A leucine on an exposed strand of 4a-hydroxytetrahydrobiopterin dehydratase, from a Deltaproteobacteria bacterium, offered both its backbone and its greasy side chain to a 66-residue minibinder.

Target sequence: MQKTSDIDAMTTLTVSRDGLTREELAHELQLLGKRWSVVSGELRLELLGTMAKTGMVAAFAGALAEEINHHPRILLEYAGLRLMVHTQDATTVTVMDLVYAARLEQWLRSNTWPEKR

Starting binder: SEYTFSVEFLADGDGYPPFTVKSRKEYSEELKDEILVAELSNSKEKITYYFKKEGNKYVLLKTEEQ

The predicted pose of the binder on its target:
């Protein structure tokens, strides 16, 4: 996979189950921003906010999952949301995981959601 | 087409029923354009979000609660 220049370019990648190398993942994760991390081979999103806001994120994330045909796990908590996306039987983050995260992050930025620090 | 998946709600010491997300695209005669409708629900509450795509962005049109 060629490294992308920004999250908009990331959303245009051809969806595949191809795994990212360590260097590729580090580069693309930096572009996704600080609310994203990799834990146990999964891309993880963490957001702080009330249910009124995080509920909307969960609903959009679900609709996006259908559009891309790639489905995350979503946990709603008192003061936040945690979302995990991974590809079954993959040992690393894949291009499919990345495209999902990029599309969700693009939407989050369009709605001026604060970046987690 | 409609699909569903589970959204868990985690709180210390309490189980809250998990949410299901259902979504569909429909044509809005008012807007003369396609809209995205996403429903977040469980046994206790239901919230429906209506989005319109403007360029590469999705803009919230309205929210309905039941």
């Amino acid at each position: 996979m060629q490294k992308t220049s920004d999250i908009d370019a990331m959303t245009t990648l051809t969806v595949s189950r191809d795994g990212l190398t360590r260097e590729e993942l580090a580069h693309e994760l930096q572009l996704l921003g600080k609310r994203w991390s990799v834990v146990s081979g999964e891309l993880r999103l963490e957001l702080l906010g009330t249910m009124a806001k995080t509920g909307m994120v969960a609903a959009f994330a679900g609709a996006l999952a259908e559009e891309i045909n790639h489905h995350p796990r979503i946990l709603l908590e008192y003061a936040g949301l945690r979302l995990m996306v991974h590809t079954q039987d993959a040992t690393t983050v894949t291009v499919m995981d990345l495209v999902y995260a990029a599309r969700l992050e693009q939407w989050l930025r369009s709605n001026t959601w604060p970046e987690k620090r | 087409s409609e699909y569903t998946f589970s959204v868990e709600f985690l709180a210390d010491g309490d189980g809250y029923p998990p949410f299901t997300v259902k979504s569909r695209k429909e044509y809005s005669e008012e807007l003369k354009d396609e809209i995205l409708v996403a429903e977040l629900s469980n046994s206790k509450e239901k919230i429906t979000y209506y989005f319109k795509k403007e360029g590469n962005k999705y803009v919230l049109l309205k929210t309905e609660e039941q």

That leucine was the target's L76. The binder's first strand paired with the target backbone at I74 and L76, while the rest of its sheet covered the helix running through G55, A59 and A63. All structures and effects here came from comparing computer-predicted interfaces, not from experiments. Mutations were made in the binder, each design starting from the parent, the best sequence so far.

V to A at position 7 was predicted to diminish binding. The valine had nestled among the target's A58, I74 and L76, and the mutant could not be placed reliably. Alanine was probably too small to fill this hydrophobic spot.

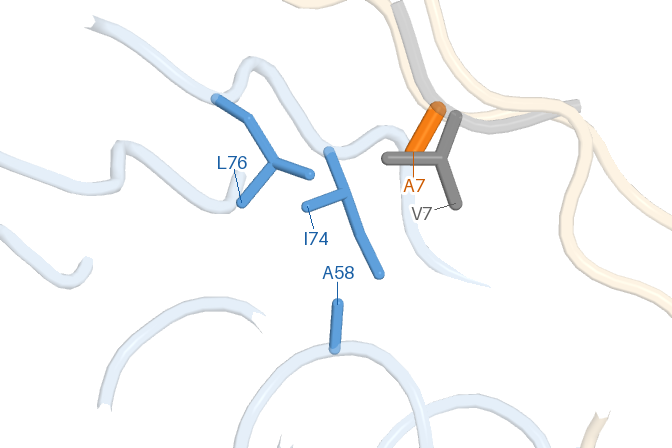
V to A at position 7 near target A58, I74 and L76, with the old side chain gray, the new one orange and target residues blue. In every panel, a dashed line is a polar contact in that particular model; the text counts only contacts that most of the models share.

Combining S to G at position 23 with A to I at position 38 diminished predicted binding. The original small residues had rested against the target's A63 and A59, respectively. The model became uncertain, perhaps because glycine loosened the strand or isoleucine crowded the helix.

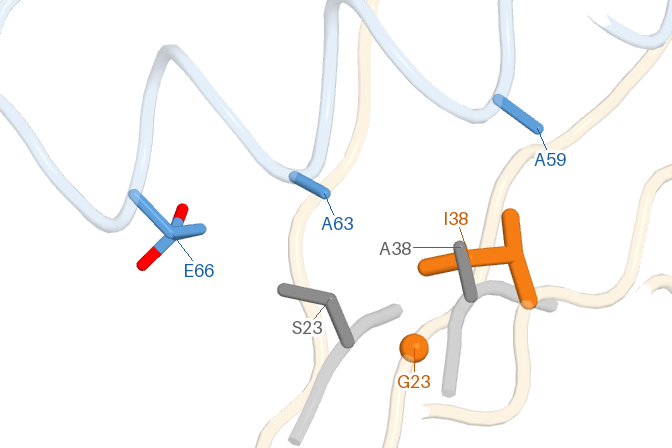
S to G at position 23 and A to I at position 38, near target A59, A63 and E66.

L to R at position 10, with L to F at position 60, was predicted to boost binding. Arginine kept the backbone hydrogen bond to target L76 and the contact with L75, while phenylalanine still touched target M56. The larger ring may have covered that methionine better, but neither mutation was tested alone. Both entered the parent.

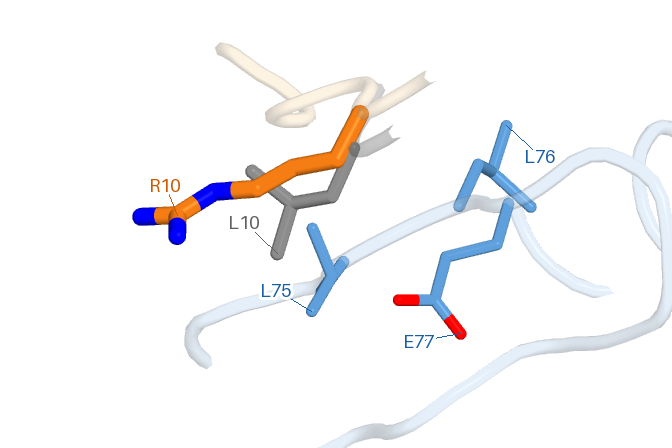
L to R at position 10, near target L75, L76 and E77.

Y to I at position 3 plus F to Q at position 9 was predicted to diminish binding sharply. The tyrosine had touched target E66, and the phenylalanine had lain along L76, E77 and Y78. No dependable complex emerged; a polar glutamine may have been a poor cover for that largely nonpolar stretch.

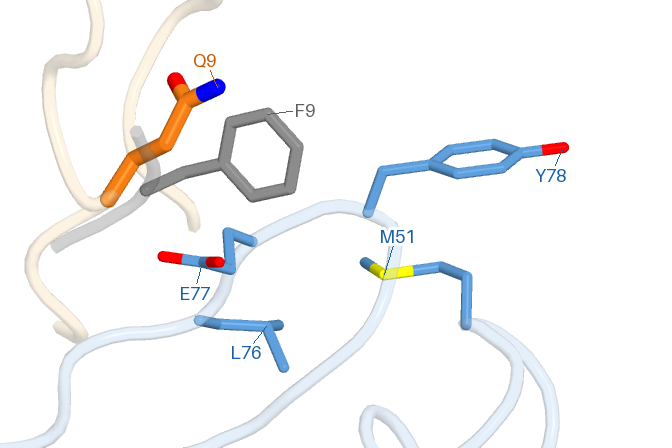
F to Q at position 9, near target M51, L76, E77 and Y78.

Predicted binding diminished with V to W at position 21 and F to L at position 51. Tryptophan touched the target's A58 and A59 instead of A59 and G62, while leucine kept target M56 but lost F60 and W107. Other contacts shifted, including the hydrogen bond from binder Y49, which gained the target's M51 backbone as a partner. Extra bulk at one position and less at the other may have reseated the sheet.

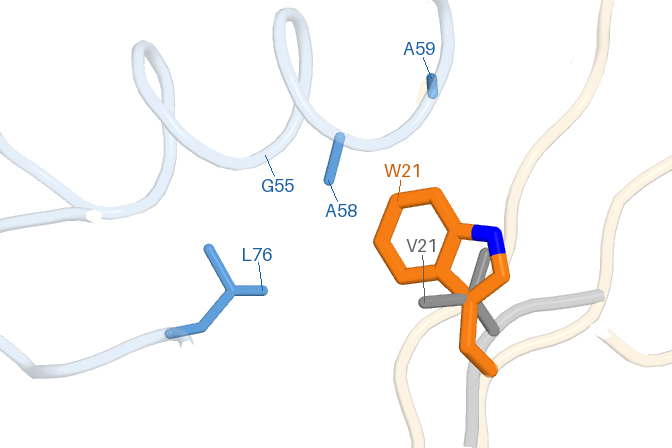
V to W at position 21, with the old binder laid onto the new pose, near target G55, A58, A59 and L76.

F to Y at position 9, together with A to F at position 38, was expected to diminish binding greatly. The binder's placement became doubtful. The first mutation added only a hydroxyl near target L76 and Y78, whereas the second put a ring where a methyl had met A59, a plausible clash.

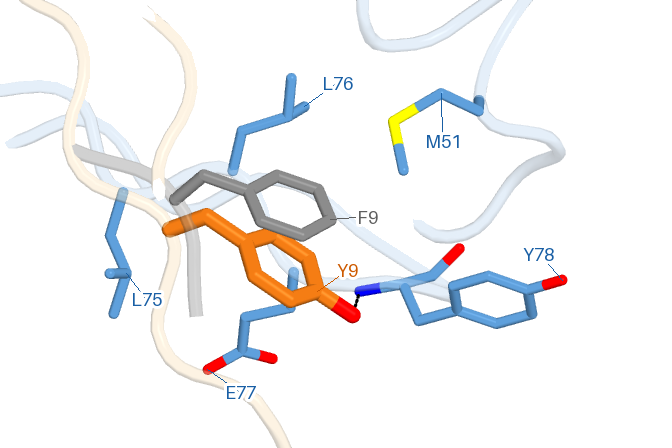
F to Y at position 9, near target M51, L76 and Y78.

A design carrying V to K at position 21 and F to Y at position 60 was predicted to diminish binding severely. It had no trustworthy pose. Lysine would bring a charge against the target's A59 and G62, and tyrosine a hydroxyl near M56; either could be costly to bury.

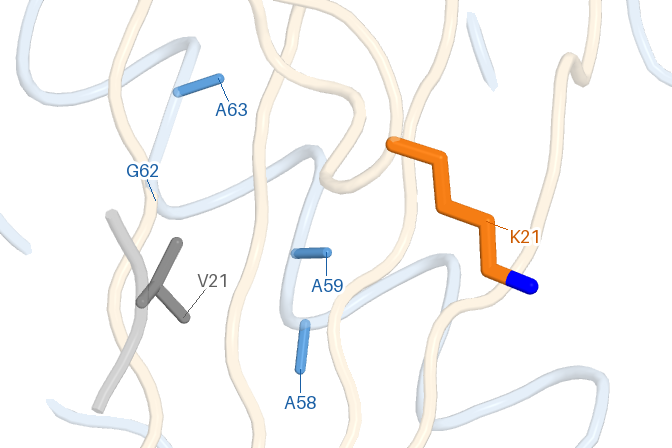
V to K at position 21, laid onto the parent's pose, near target A58, A59, G62 and A63.

Y to N at position 3 and F to I at position 9 together diminished modelled binding. Both removed aromatic rings, one beside target E66 and the other along L76 to Y78, and the docking became unreliable. A branched isoleucine may not have reproduced the ring's broad coverage.

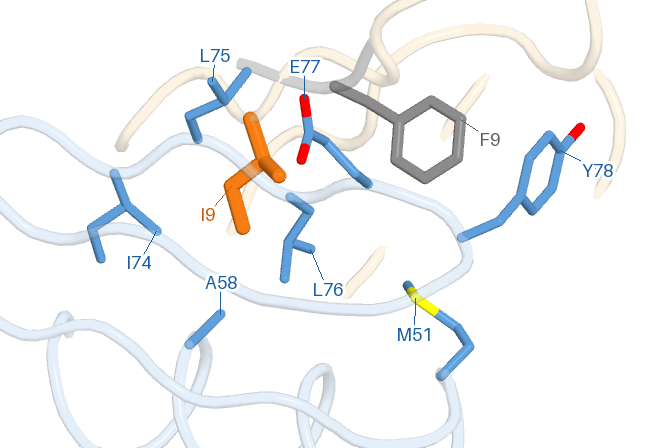
F to I at position 9, laid onto the parent's pose, near target M51, L76 and Y78.

Pairing Y to N at position 3 with F to L at position 5 was predicted to boost binding. Asparagine had no consistent partner, and leucine only grazed target H71, where phenylalanine had reached G62, H71, P72 and I74. These losses did not explain the gain, and both mutations were kept. The tolerated asparagine suggested that position 9 had been the trouble in the previous design.

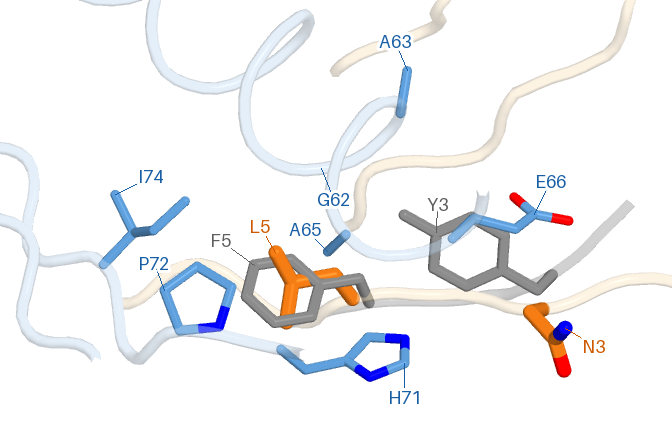
Y to N at position 3 and F to L at position 5, near target G62, E66, H71, P72 and I74.

R to D at position 10 with Y to D at position 49 greatly diminished predicted binding. The tyrosine had spread over the target's G55, M56 and A59 and hydrogen-bonded to the M56 backbone. A short, charged aspartate seemed unlikely to do either, though the other aspartate could also have disturbed the pairing with L76. The model settled on no clear arrangement.

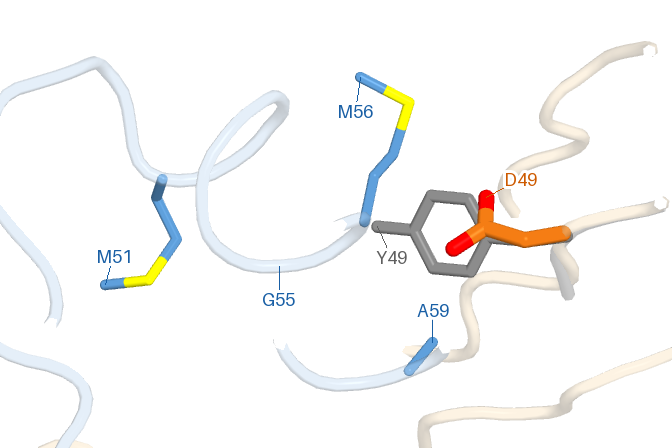
Y to D at position 49, near target M51, G55, M56 and A59.

For A to R at position 38 plus F to Y at position 60, the prediction was strongly diminished binding. No credible pose remained. Arginine, like isoleucine and phenylalanine before it, may have been too large beside target A59, but the ring that had touched target M56 and P114 changed too.

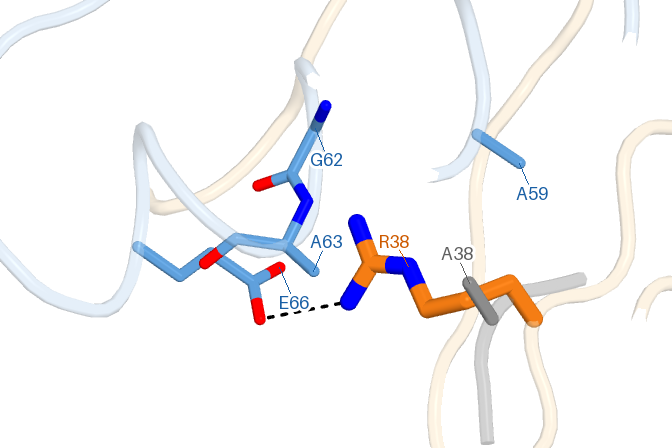
A to R at position 38, near target A59, G62, A63 and E66.

L to Q at position 5 left predicted binding essentially unchanged. Glutamine reached the target's G62, H71 and I74 and hydrogen-bonded to the P72 backbone. The cost of taking its amide out of water may have offset those contacts, and the parent kept leucine.

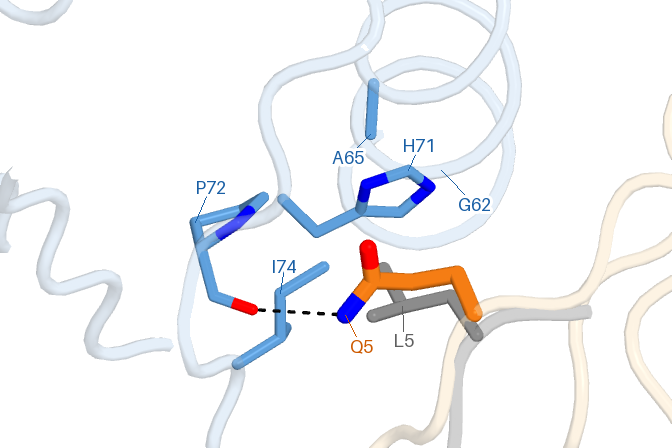
L to Q at position 5, near target G62, H71, P72 and I74.

Y to A at position 49 alongside F to L at position 60 was predicted to diminish binding markedly. Both rings had lain against target M56, and without them the complex was poorly defined. Smaller side chains probably left that methionine less covered, and alanine could not supply tyrosine's hydrogen bond.

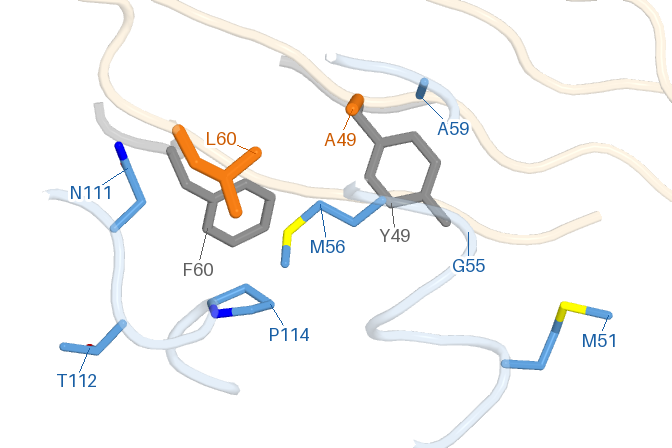
Y to A at position 49 and F to L at position 60, near target G55, M56, A59 and P114.

With S to I at position 1 and S to A at position 23, computed binding diminished steeply. Position 1 had no lasting target contact either way, and alanine touched target A63 just as serine had. The contacts offered no explanation.

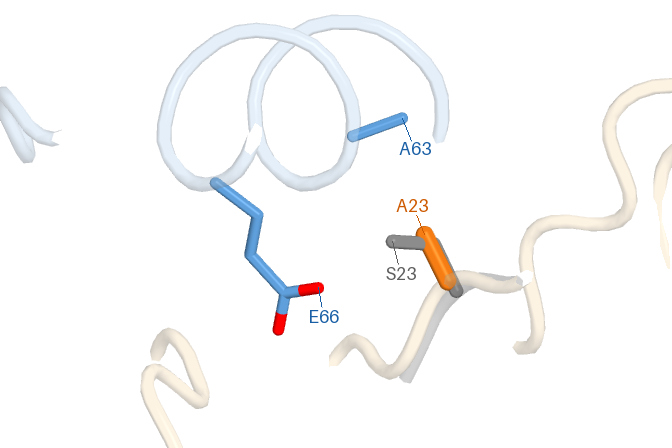
S to A at position 23, near target A63 and E66.

L to Q at position 5, now with D to E at position 33, was predicted to boost binding. Glutamine again hydrogen-bonded to the target's P72 backbone, while position 33 had no regular partner before or after. Since glutamine alone had been neutral, the glutamate may have helped indirectly. Both were carried forward.

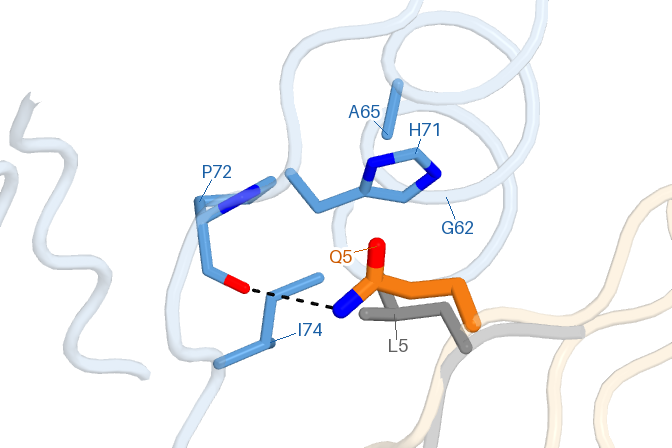
L to Q at position 5, near target G62, A65, H71, P72 and I74.

V to K at position 59 boosted predicted binding and joined the parent. Valine had brushed the target's N111 and T112, and lysine also brushed S110. A long, charged side chain plausibly suited this polar rim better, although the contacts were faint.

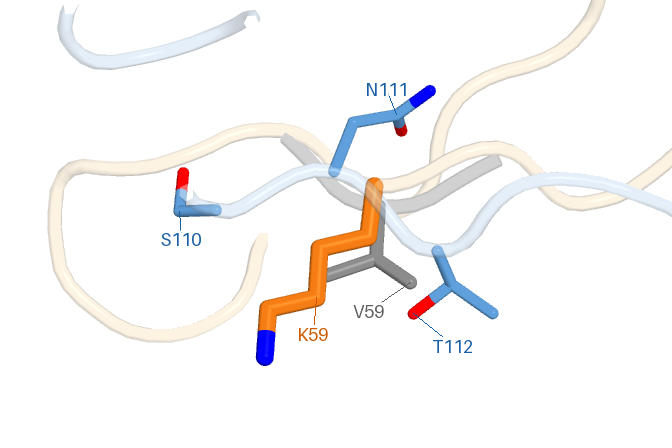
V to K at position 59, near target S110, N111 and T112.

E to M at position 8 with A to Q at position 11 made no real difference to predicted binding. Methionine lost the salt bridge to target R73 and the contact with L75, but kept the backbone hydrogen bonds to I74 and L76. Glutamine lay against target Y78, where alanine had only skimmed E77, and may have compensated. Neither was retained.

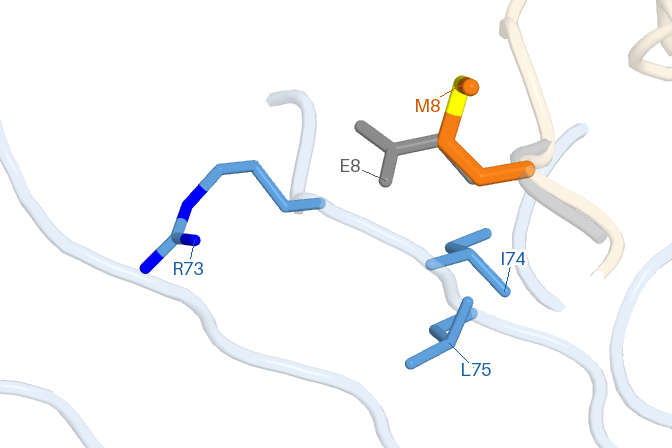
E to M at position 8, near target R73, I74 and L75.

K to G at position 32 was predicted to leave binding about level. Neither residue engaged the target consistently, and the lysine stayed.

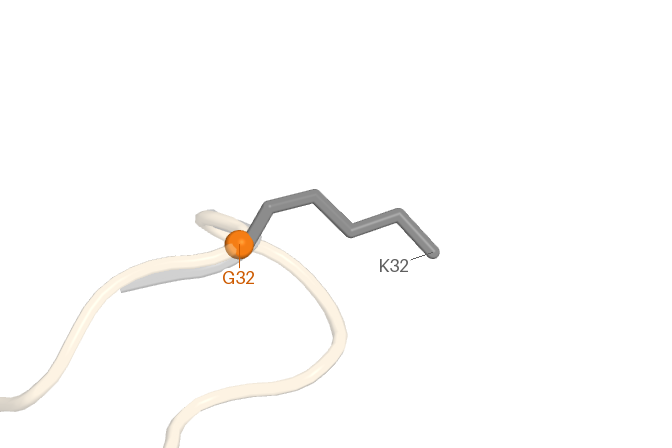
K to G at position 32, with no target residue close enough to draw.

Modelled binding held steady with E to L at position 8 and F to Y at position 9, so the parent stood. Leucine preserved the backbone pairing without the salt bridge to target R73, and tyrosine kept L76 but lost Y78. This tolerance pointed to A to F at position 38 as the likelier cause of the earlier loss with tyrosine, though the parent had since changed.

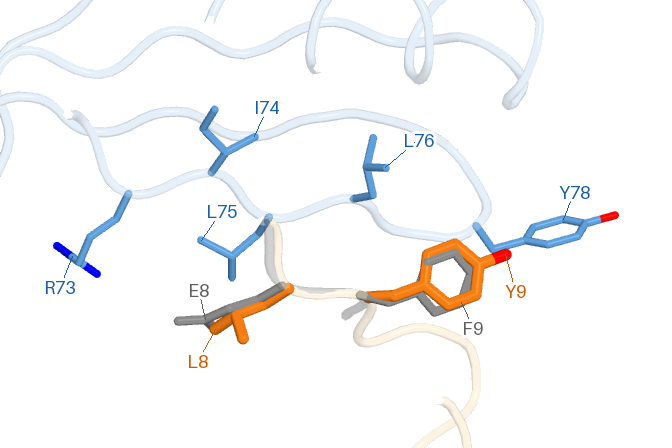
E to L at position 8 and F to Y at position 9, near target R73, I74, L76 and Y78.

The best design overall was the one that added K59 to the binder's accumulated N3, Q5, R10, E33 and F60. It had a confidently modelled interface and was predicted to bind far better than the start.

Final binder: SENTQSVEFRADGDGYPPFTVKSRKEYSEELKEEILVAELSNSKEKITYYFKKEGNKYKFLKTEEQ

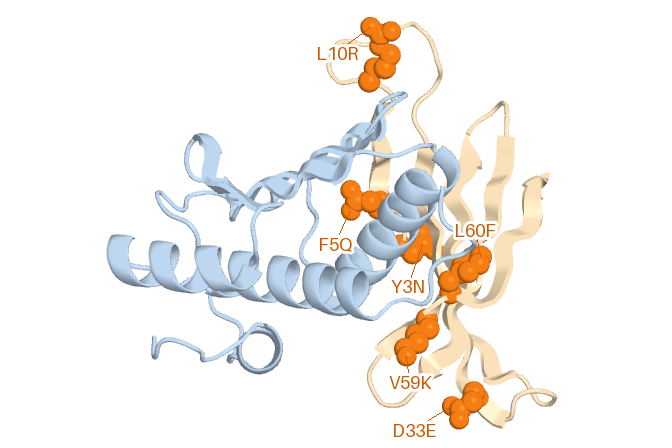
The final complex, with the target pale blue, the binder pale orange and side chains that differ from the start as orange spheres.

The predictions favored a binder strand that paired with the target's I74 and L76 through the backbone at positions 8 and 10, with the R73 salt bridge apparently optional. Beside it, they favored valine over alanine at binder position 7 and an aromatic ring at 9. The target helix around A59 and G62 appeared to want compact side chains, namely binder V21, S23 and A38, while target M56 was best covered by the rings of binder Y49, F51 and F60. Polar residues suited the edges, with binder Q5 near target P72 and K59 near N111. Bulk or charge at binder positions 21 and 38, and loss of the rings around target M56, looked best avoided, although that evidence came from paired mutations.